Designing a minibinder against a hydrogenase maturation protease

The target is a hydrogenase maturation protease from Actinomycetes, or possibly one domain of it.

Target sequence: MVIGVGNPYRHDDGAGTAVAAALRDRPTDGVAVVDSDGEPAGLINAWQAAREAIVIDAARHARSAPGTIHRIDLARDRLYQEGNASSHGIGLGEAIELARVLRRLPRHLVLYSIEPADTSLGVGLDPAVRRAVSVLANRIRSHLERA

Starting binder: MSEEEVYRYYLEFALAYLREILSPEEFKVAKNVFEEFGDKPKKAENADKLAEEIWKEILKRLGLDPDEYFEEFKDIIIRIVRVIKRIVERYRRR

Here is the predicted structure of the unmutated complex.
Amino acid sequence: MVIGVGNPYRHDDGAGTAVAAALRDRPTDGVAVVDSDGEPAGLINAWQAAREAIVIDAARHARSAPGTIHRIDLARDRLYQEGNASSHGIGLGEAIELARVLRRLPRHLVLYSIEPADTSLGVGLDPAVRRAVSVLANRIRSHLERA
Amino acid sequence: MSEEEVYRYYLEFALAYLREILSPEEFKVAKNVFEEFGDKPKKAENADKLAEEIWKEILKRLGLDPDEYFEEFKDIIIRIVRVIKRIVERYRRR
């Protein structure tokens, strides 16, 4: 399962949903691709039936340029739960922590984040973020096709 | 959503999990205690203190001695309260 997180009406905060849209344009058999606003209970309900889930959002990290792609495999990395800021107001860390407490994590959960340039109200992606969306969509599709 | 609405929303989500792991009697007590504390999470200084208050009240109503109960259940209750409080605090900062 692939989950694109964000708000397409806040410029680069739509990066996750843009990756999801690109994957839906050329779908992979047996892979569900959905959008989410990042709300923790909704995320948990979406991924709890999946064996493997890929989540994509827009998040600011210290010292990262717009369009930088970050990858965290949560089966092996507990560091993502802190410090990330998202324009949709709730960090994925809270959703993941709640899912862990309630035993609602999938066996494999991978998080990608794209560094935004602009998350003000409006439609459209910064050029660096738009390029990162294309790169990440192709990377994820290649991964899903090898599985 | 208000802080209270956010708290109640995530509490209902966690209660669905607790219903799966508790006896009907234990669940009814836990649910009632959580609902009665529903106004207090906005005033609590920290989630751990609130979680201990909820835990102790649940045991009191079940007539159980904390020394006679498994730490696993206490840990689950504490972690649920801690996470929900953190979510509510994130909503407040928006």

Nothing here is measured: all structures and outcomes are computed predictions.

1. Q: Is the binder mutant with A14V and I76M predicted to bind more tightly than the starting design, our first baseline?
A: No, predicted binding is weaker, and the baseline stays. Binder Ala14 in helix 1 only grazes target Leu102, as binder Ile76 in helix 5 does target Val101. Valine adds branched bulk and methionine is longer and more flexible, but the mutant has no reliable placement on the target to show which matters.

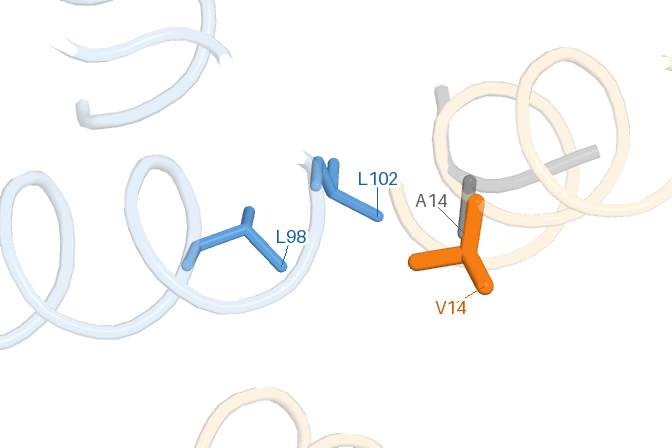
A14V beside target Leu98 and Leu102, with the old side chain in gray, the new one in orange and the target's residues in blue. Each close-up shows one of several predicted models, with close polar atoms joined by dashes; a bond that most other predictions lack is treated as absent in the text.

2. Q: Could Y9N with V83L boost the binder's affinity?
A: No, predicted affinity falls sharply, and neither is kept. In the baseline, binder Tyr9 in helix 1 rests on target Ala41, and binder Val83 in helix 5 lies against target Glu97 and Leu98. The mutant's binding position is uncertain. Asparagine may cover the alanine poorly, or leucine may crowd a space that suits valine.

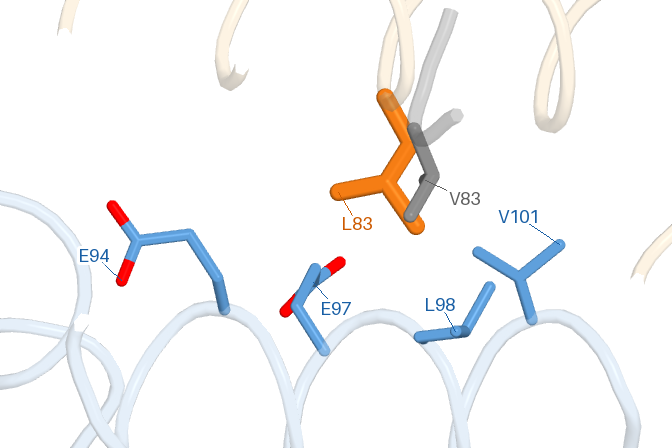
V83L with target Glu94, Glu97, Leu98 and Val101.

3. Q: Which better describes the mutant with Y10Q and R90K: a stronger binder than the baseline, or a weaker one?
A: A much weaker one in the prediction, so it is dropped. Binder Tyr10 in helix 1 hydrogen-bonds to target Glu39 and touches target Pro40, Ala41 and Leu98. Binder Arg90 in helix 5 forms a salt bridge with target Glu94. No dependable complex emerges, so the cost could lie in losing the aromatic ring, arginine's broad charged tip, or both.

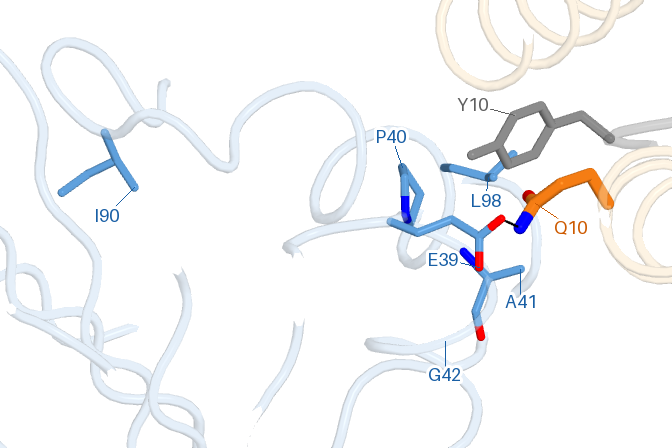
Y10Q with target residues including Glu39, Pro40, Ala41 and Leu98.

4. Q: Where does the mutant with E20W and E72W stand relative to the baseline?
A: Far behind in predicted binding, and it is discarded. Binder Glu20 in helix 1 pairs with target Arg104, while binder Glu72 in helix 5 has no lasting target contact. Tryptophan cannot form that salt bridge, a plausible cost, though the mutant cannot be placed well enough to tell.

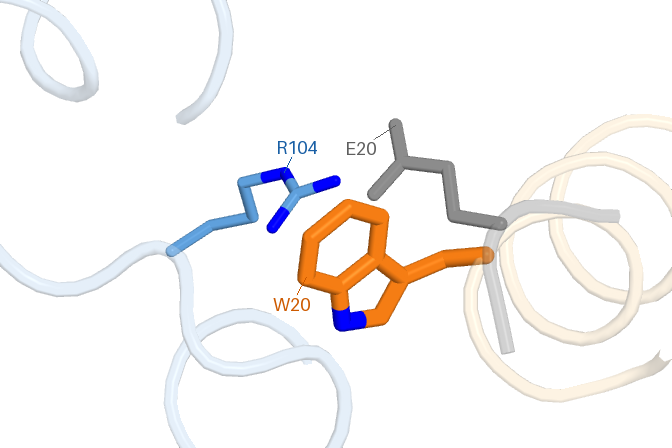
E20W near target Arg104, with the mutant overlaid on the baseline's pose.

5. Q: Do Y10E and E72K make the binder hold the target more tightly?
A: No, modelled binding is far weaker, and the baseline stands. No trustworthy bound arrangement is found. Replacing binder Tyr10 removes its ring and would put a negative charge near target Glu39, its former hydrogen-bond partner. That seems a likelier cause than the charge reversal at binder position 72, but the two are not separated.

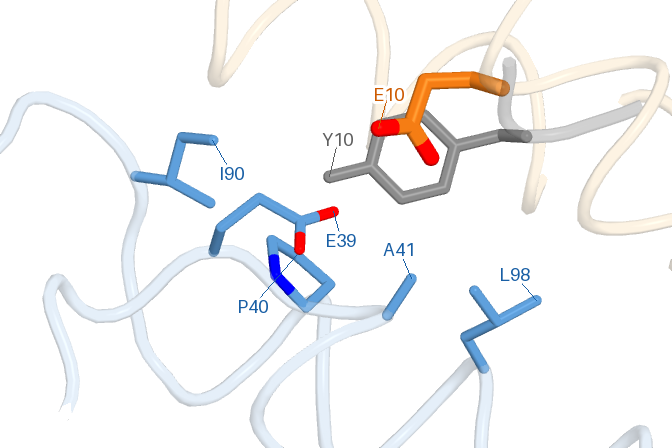
Y10E superimposed on the baseline's pose, with target Glu39, Pro40, Ala41, Ile90 and Leu98.

6. Q: Could F13L with Y17A raise affinity for the target?
A: No, the pair is expected to lower it greatly and is set aside. Both sit in helix 1, where binder Phe13 touches target Ala41, Ile44, Asn45 and Leu102, and binder Tyr17 leans on that same leucine. The mutant's contacts are unresolved, but two smaller side chains probably leave this largely nonpolar surface poorly covered.

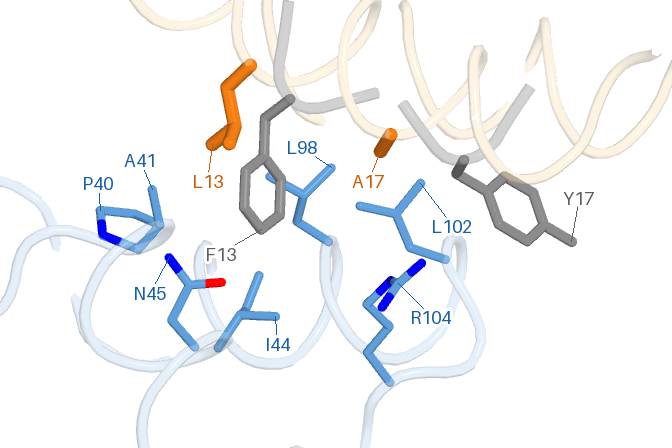
F13L and Y17A with target residues including Ala41, Ile44, Asn45 and Leu102.

7. Q: Is the mutant with E20T and R86K a stronger or a weaker binder than the baseline?
A: It is predicted to be much weaker and goes no further. The baseline has salt bridges from binder Glu20 to target Arg104 and from binder Arg86, in helix 5, to target Glu97. Threonine has no charge, while lysine keeps its charge with less reach. Both links may suffer, although no reliable complex confirms this.

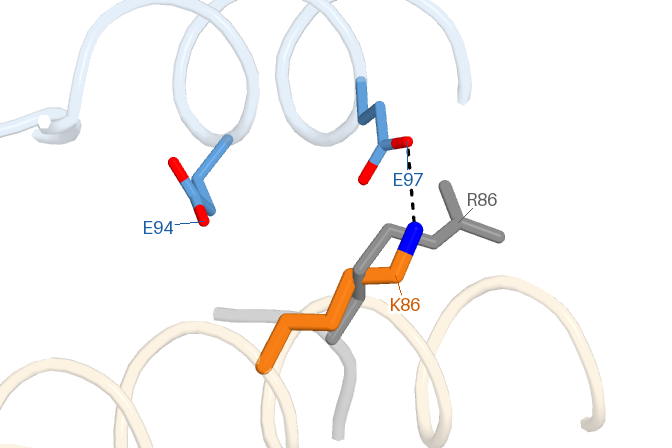
R86K with target Glu94 and Glu97.

8. Q: How does the mutant with Y10F and Y17H compare with the baseline?
A: It trails far behind in computed binding and is not kept. Phenylalanine retains the ring of binder Tyr10 but lacks the hydroxyl for bonding to target Glu39. Histidine offers target Leu102 a smaller, more polar ring than binder Tyr17 does. With its position on the target uncertain, this mutant alone cannot assign blame.

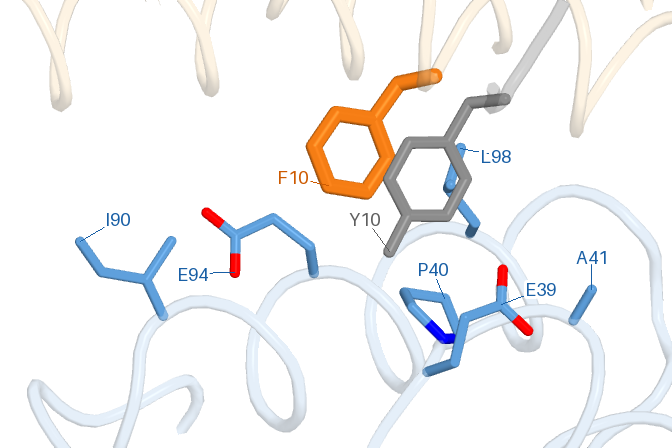
Y10F with target residues including Glu39, Pro40, Ala41 and Leu98.

9. Q: Does the mutant with Y17H and R90F bind more tightly than the baseline?
A: Yes, predicted binding is far tighter, and it becomes the baseline. Binder His17 keeps the contact with target Leu102 and adds packing and a hydrogen bond with target Arg104. Binder Phe90 gives up the salt bridge to target Glu94 and lies against target loop residues Gly89 and Ile90. Binder Ala14 and Leu18 now pack against target Leu102, and binder Phe13 trades target Asn45 for Leu98. Binder Tyr10 loses target Leu98, and binder Arg86 loses its bridge to target Glu97. The smaller histidine may let helix 1 settle closer, though neither substitution is isolated. Since mutant 8 also carries His17, suspicion there shifts toward Y10F.

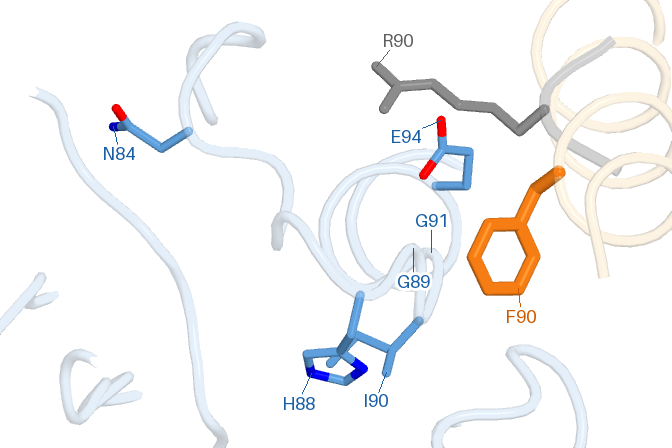
R90F with target residues including Gly89, Ile90, Gly91 and Glu94.

10. Q: Could S23P with F90R boost affinity?
A: Yes, predicted affinity rises, and both are carried into a new baseline. Binder position 23 lies in a loop, with no stable target contact before or after. The restored binder Arg90 lies along target Ile90, Gly91 and Glu94 and bridges to that glutamate. Binder Arg86 takes over from binder Arg79 as the salt-bridge partner of target Glu97. Arginine appears to suit this acidic patch, although proline may help by stiffening the loop. The result also suggests that the previous gain did not need Phe90.

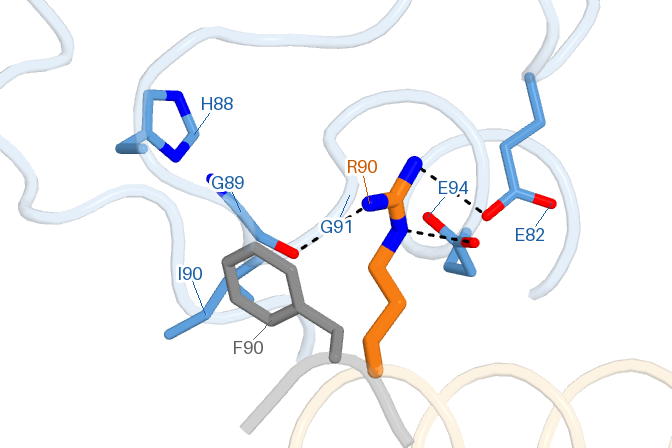
F90R with target residues including Ile90, Gly91 and Glu94.

11. Q: Do K42P and F70Y give a stronger binder or a weaker one?
A: A weaker one, by prediction, so neither is adopted. Binder position 42 in helix 3 and position 70 in a loop make no persistent target contact in either design, so the contacts do not explain the loss. Proline might disturb its helix.

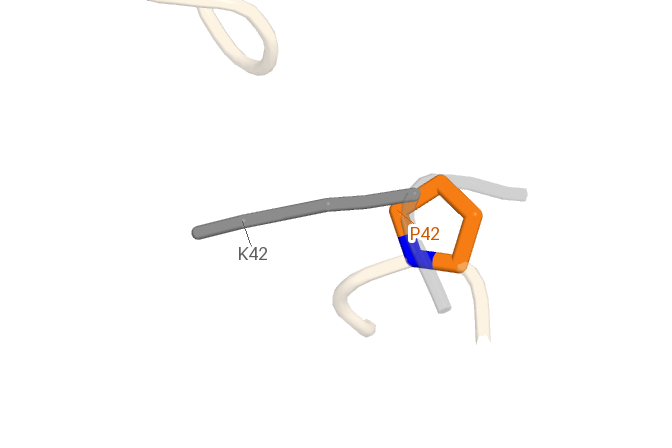
K42P, with no target residue near enough to draw.

12. Q: Where do K56R and K60E leave the binder relative to the baseline?
A: About level in predicted binding, and the baseline is retained. Both sit in helix 4, where neither the old nor the new residues engage the target, which may be why even a charge reversal is tolerated. Binder Arg90 loses touch with target Gly91 at no evident cost.

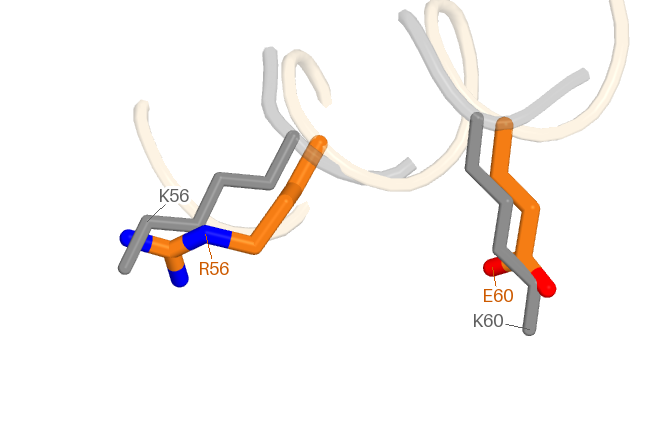
K56R and K60E, with no target residue close enough to show.

13. Q: Does the mutant with I76R and R86K grip the target more tightly?
A: No, computed binding is weaker, and the baseline holds. Binder Ile76 only brushes target Val101 and Arg103, whereas Arg76 packs against that valine. Binder Lys86 keeps the bridge to target Glu97 and adds one to target Glu82, but loses arginine's packing against target Glu94. Binder Arg90 also leaves target Gly91. Lost packing, or a charge near the valine, may outweigh the extra salt bridge.

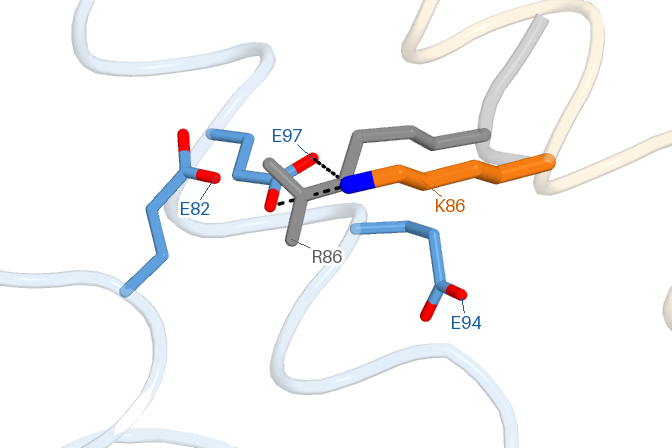
R86K with target Glu82, Glu94 and Glu97.

14. Q: Could E20R with R90W strengthen binding?
A: No, predicted binding drops steeply, and both are rejected. The mutant has no credible docked position. Arginine at binder position 20 would face target Arg104 with a like charge, and tryptophan at binder position 90 cannot bridge to target Glu94. Since mutant 9 fares well without the latter bridge, repulsion or tryptophan's bulk seems the likelier problem.

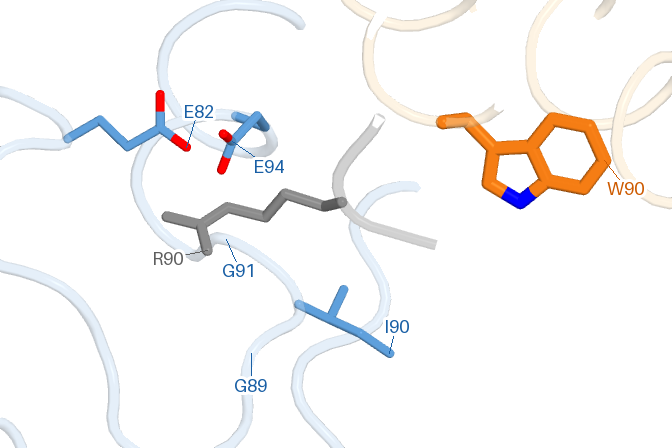
R90W overlaid on the baseline's pose, with target Glu82, Gly89, Ile90, Gly91 and Glu94.

15. Q: Which describes the mutant with E20T and R86I: stronger than the baseline, or weaker?
A: Weaker in modelled binding, so it is left behind. Binder Thr20 makes a hydrogen bond to target Arg104 in place of the salt bridge. Binder Ile86 still touches target Glu94 but cannot pair with target Glu97. Binder Arg79 picks up that glutamate and binder Tyr91 reaches target Ile90, while binder Arg90 loses target Gly91. The new contacts apparently do not make up for the original charge pairs.

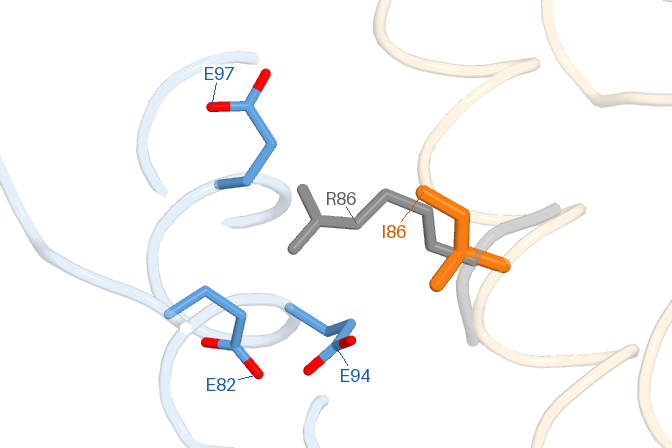
R86I with target Glu82, Glu94 and Glu97.

16. Q: Where does the mutant with H17Q and E20Q stand against the baseline?
A: Behind it in predicted binding, and the baseline remains. Binder Gln17 still touches target Leu102 and hydrogen-bonds to target Arg104, but lacks histidine's packing against that arginine. Binder Gln20 only skims the arginine, with no salt bridge. Binder Arg86 and Arg90 lose packing against target Glu94 and Gly91, respectively. Neutral amides seem to hold target Arg104 less well than a ring and a negative charge together.

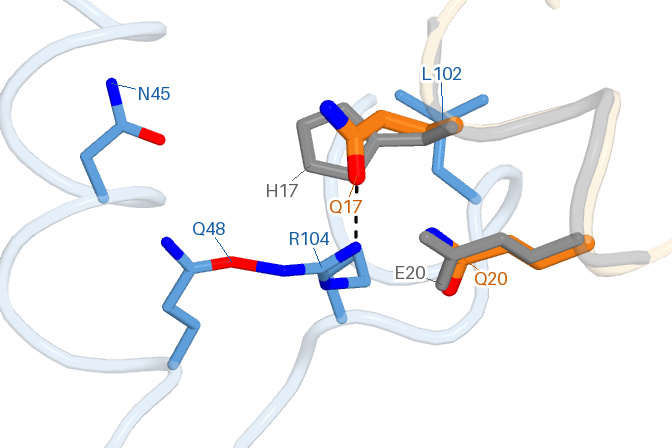
H17Q and E20Q with target Asn45, Gln48, Leu102 and Arg104.

17. Q: Does the mutant with H17F and R86L bind more tightly than the baseline?
A: No, expected binding is far weaker, and neither is kept. Binder Phe17 touches target Leu102 but loses target Arg104. Binder Leu86 scarcely reaches target Glu94 and has no bridge to target Glu97. Binder Ala14, Leu18 and Ile21 all come off target Leu102, although binder Tyr10 and Phe13 gain packing against target Glu39 and Asn45, respectively. Helix 1's contacts resemble those seen with Tyr17, suggesting that a larger ring prevents the closer fit, but R86L may share the blame.

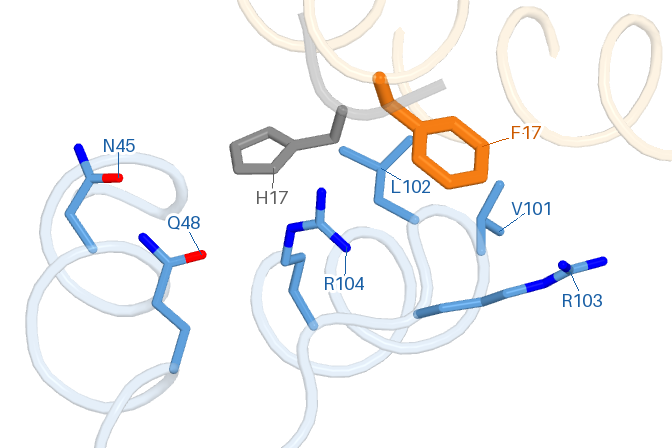
H17F with target residues including Asn45, Leu102 and Arg104.

The best design overall is mutant 10. It differs from the start by Y17H and S23P and is predicted to bind far better, with a confidently modelled interface.

Final binder: MSEEEVYRYYLEFALAHLREILPPEEFKVAKNVFEEFGDKPKKAENADKLAEEIWKEILKRLGLDPDEYFEEFKDIIIRIVRVIKRIVERYRRR

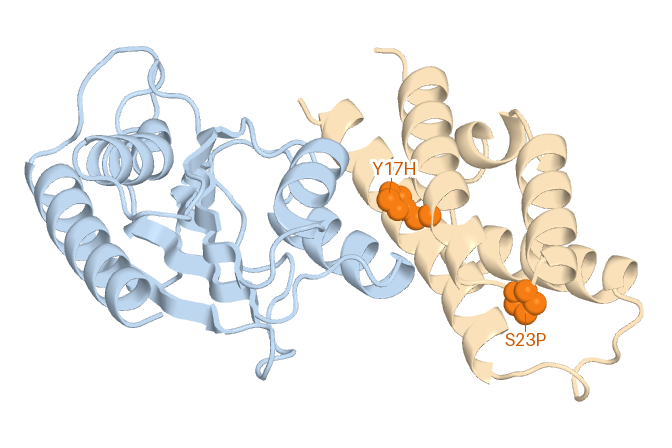
The whole final complex, with the target in pale blue, the binder in pale orange and the side chains changed by Y17H and S23P as orange spheres.

The predictions favor a binder that covers the target's nonpolar surface with helices 1 and 5. Binder Tyr9, Tyr10 and Phe13 supply aromatic rings over target Pro40, Ala41, Ile44 and Leu98, and binder Tyr10 also hydrogen-bonds to target Glu39. Nonpolar binder Ala14, Leu18, Ile21 and Ile80 gather around target Leu102, with binder Val83 and Ile87 extending the packing along helix 5.

Around that surface, they favor matched polar partners: a compact, hydrogen-bonding histidine at binder position 17 and glutamate at 20 for target Arg104, and arginines at binder positions 86 and 90 for target Glu97 and Glu94. They disfavor mutants that replace binder Tyr10, shrink the neighboring aromatics, neutralize or reverse binder Glu20, or replace binder Arg86, even with lysine. Because every mutant carries two substitutions, these preferences for single positions remain inferences.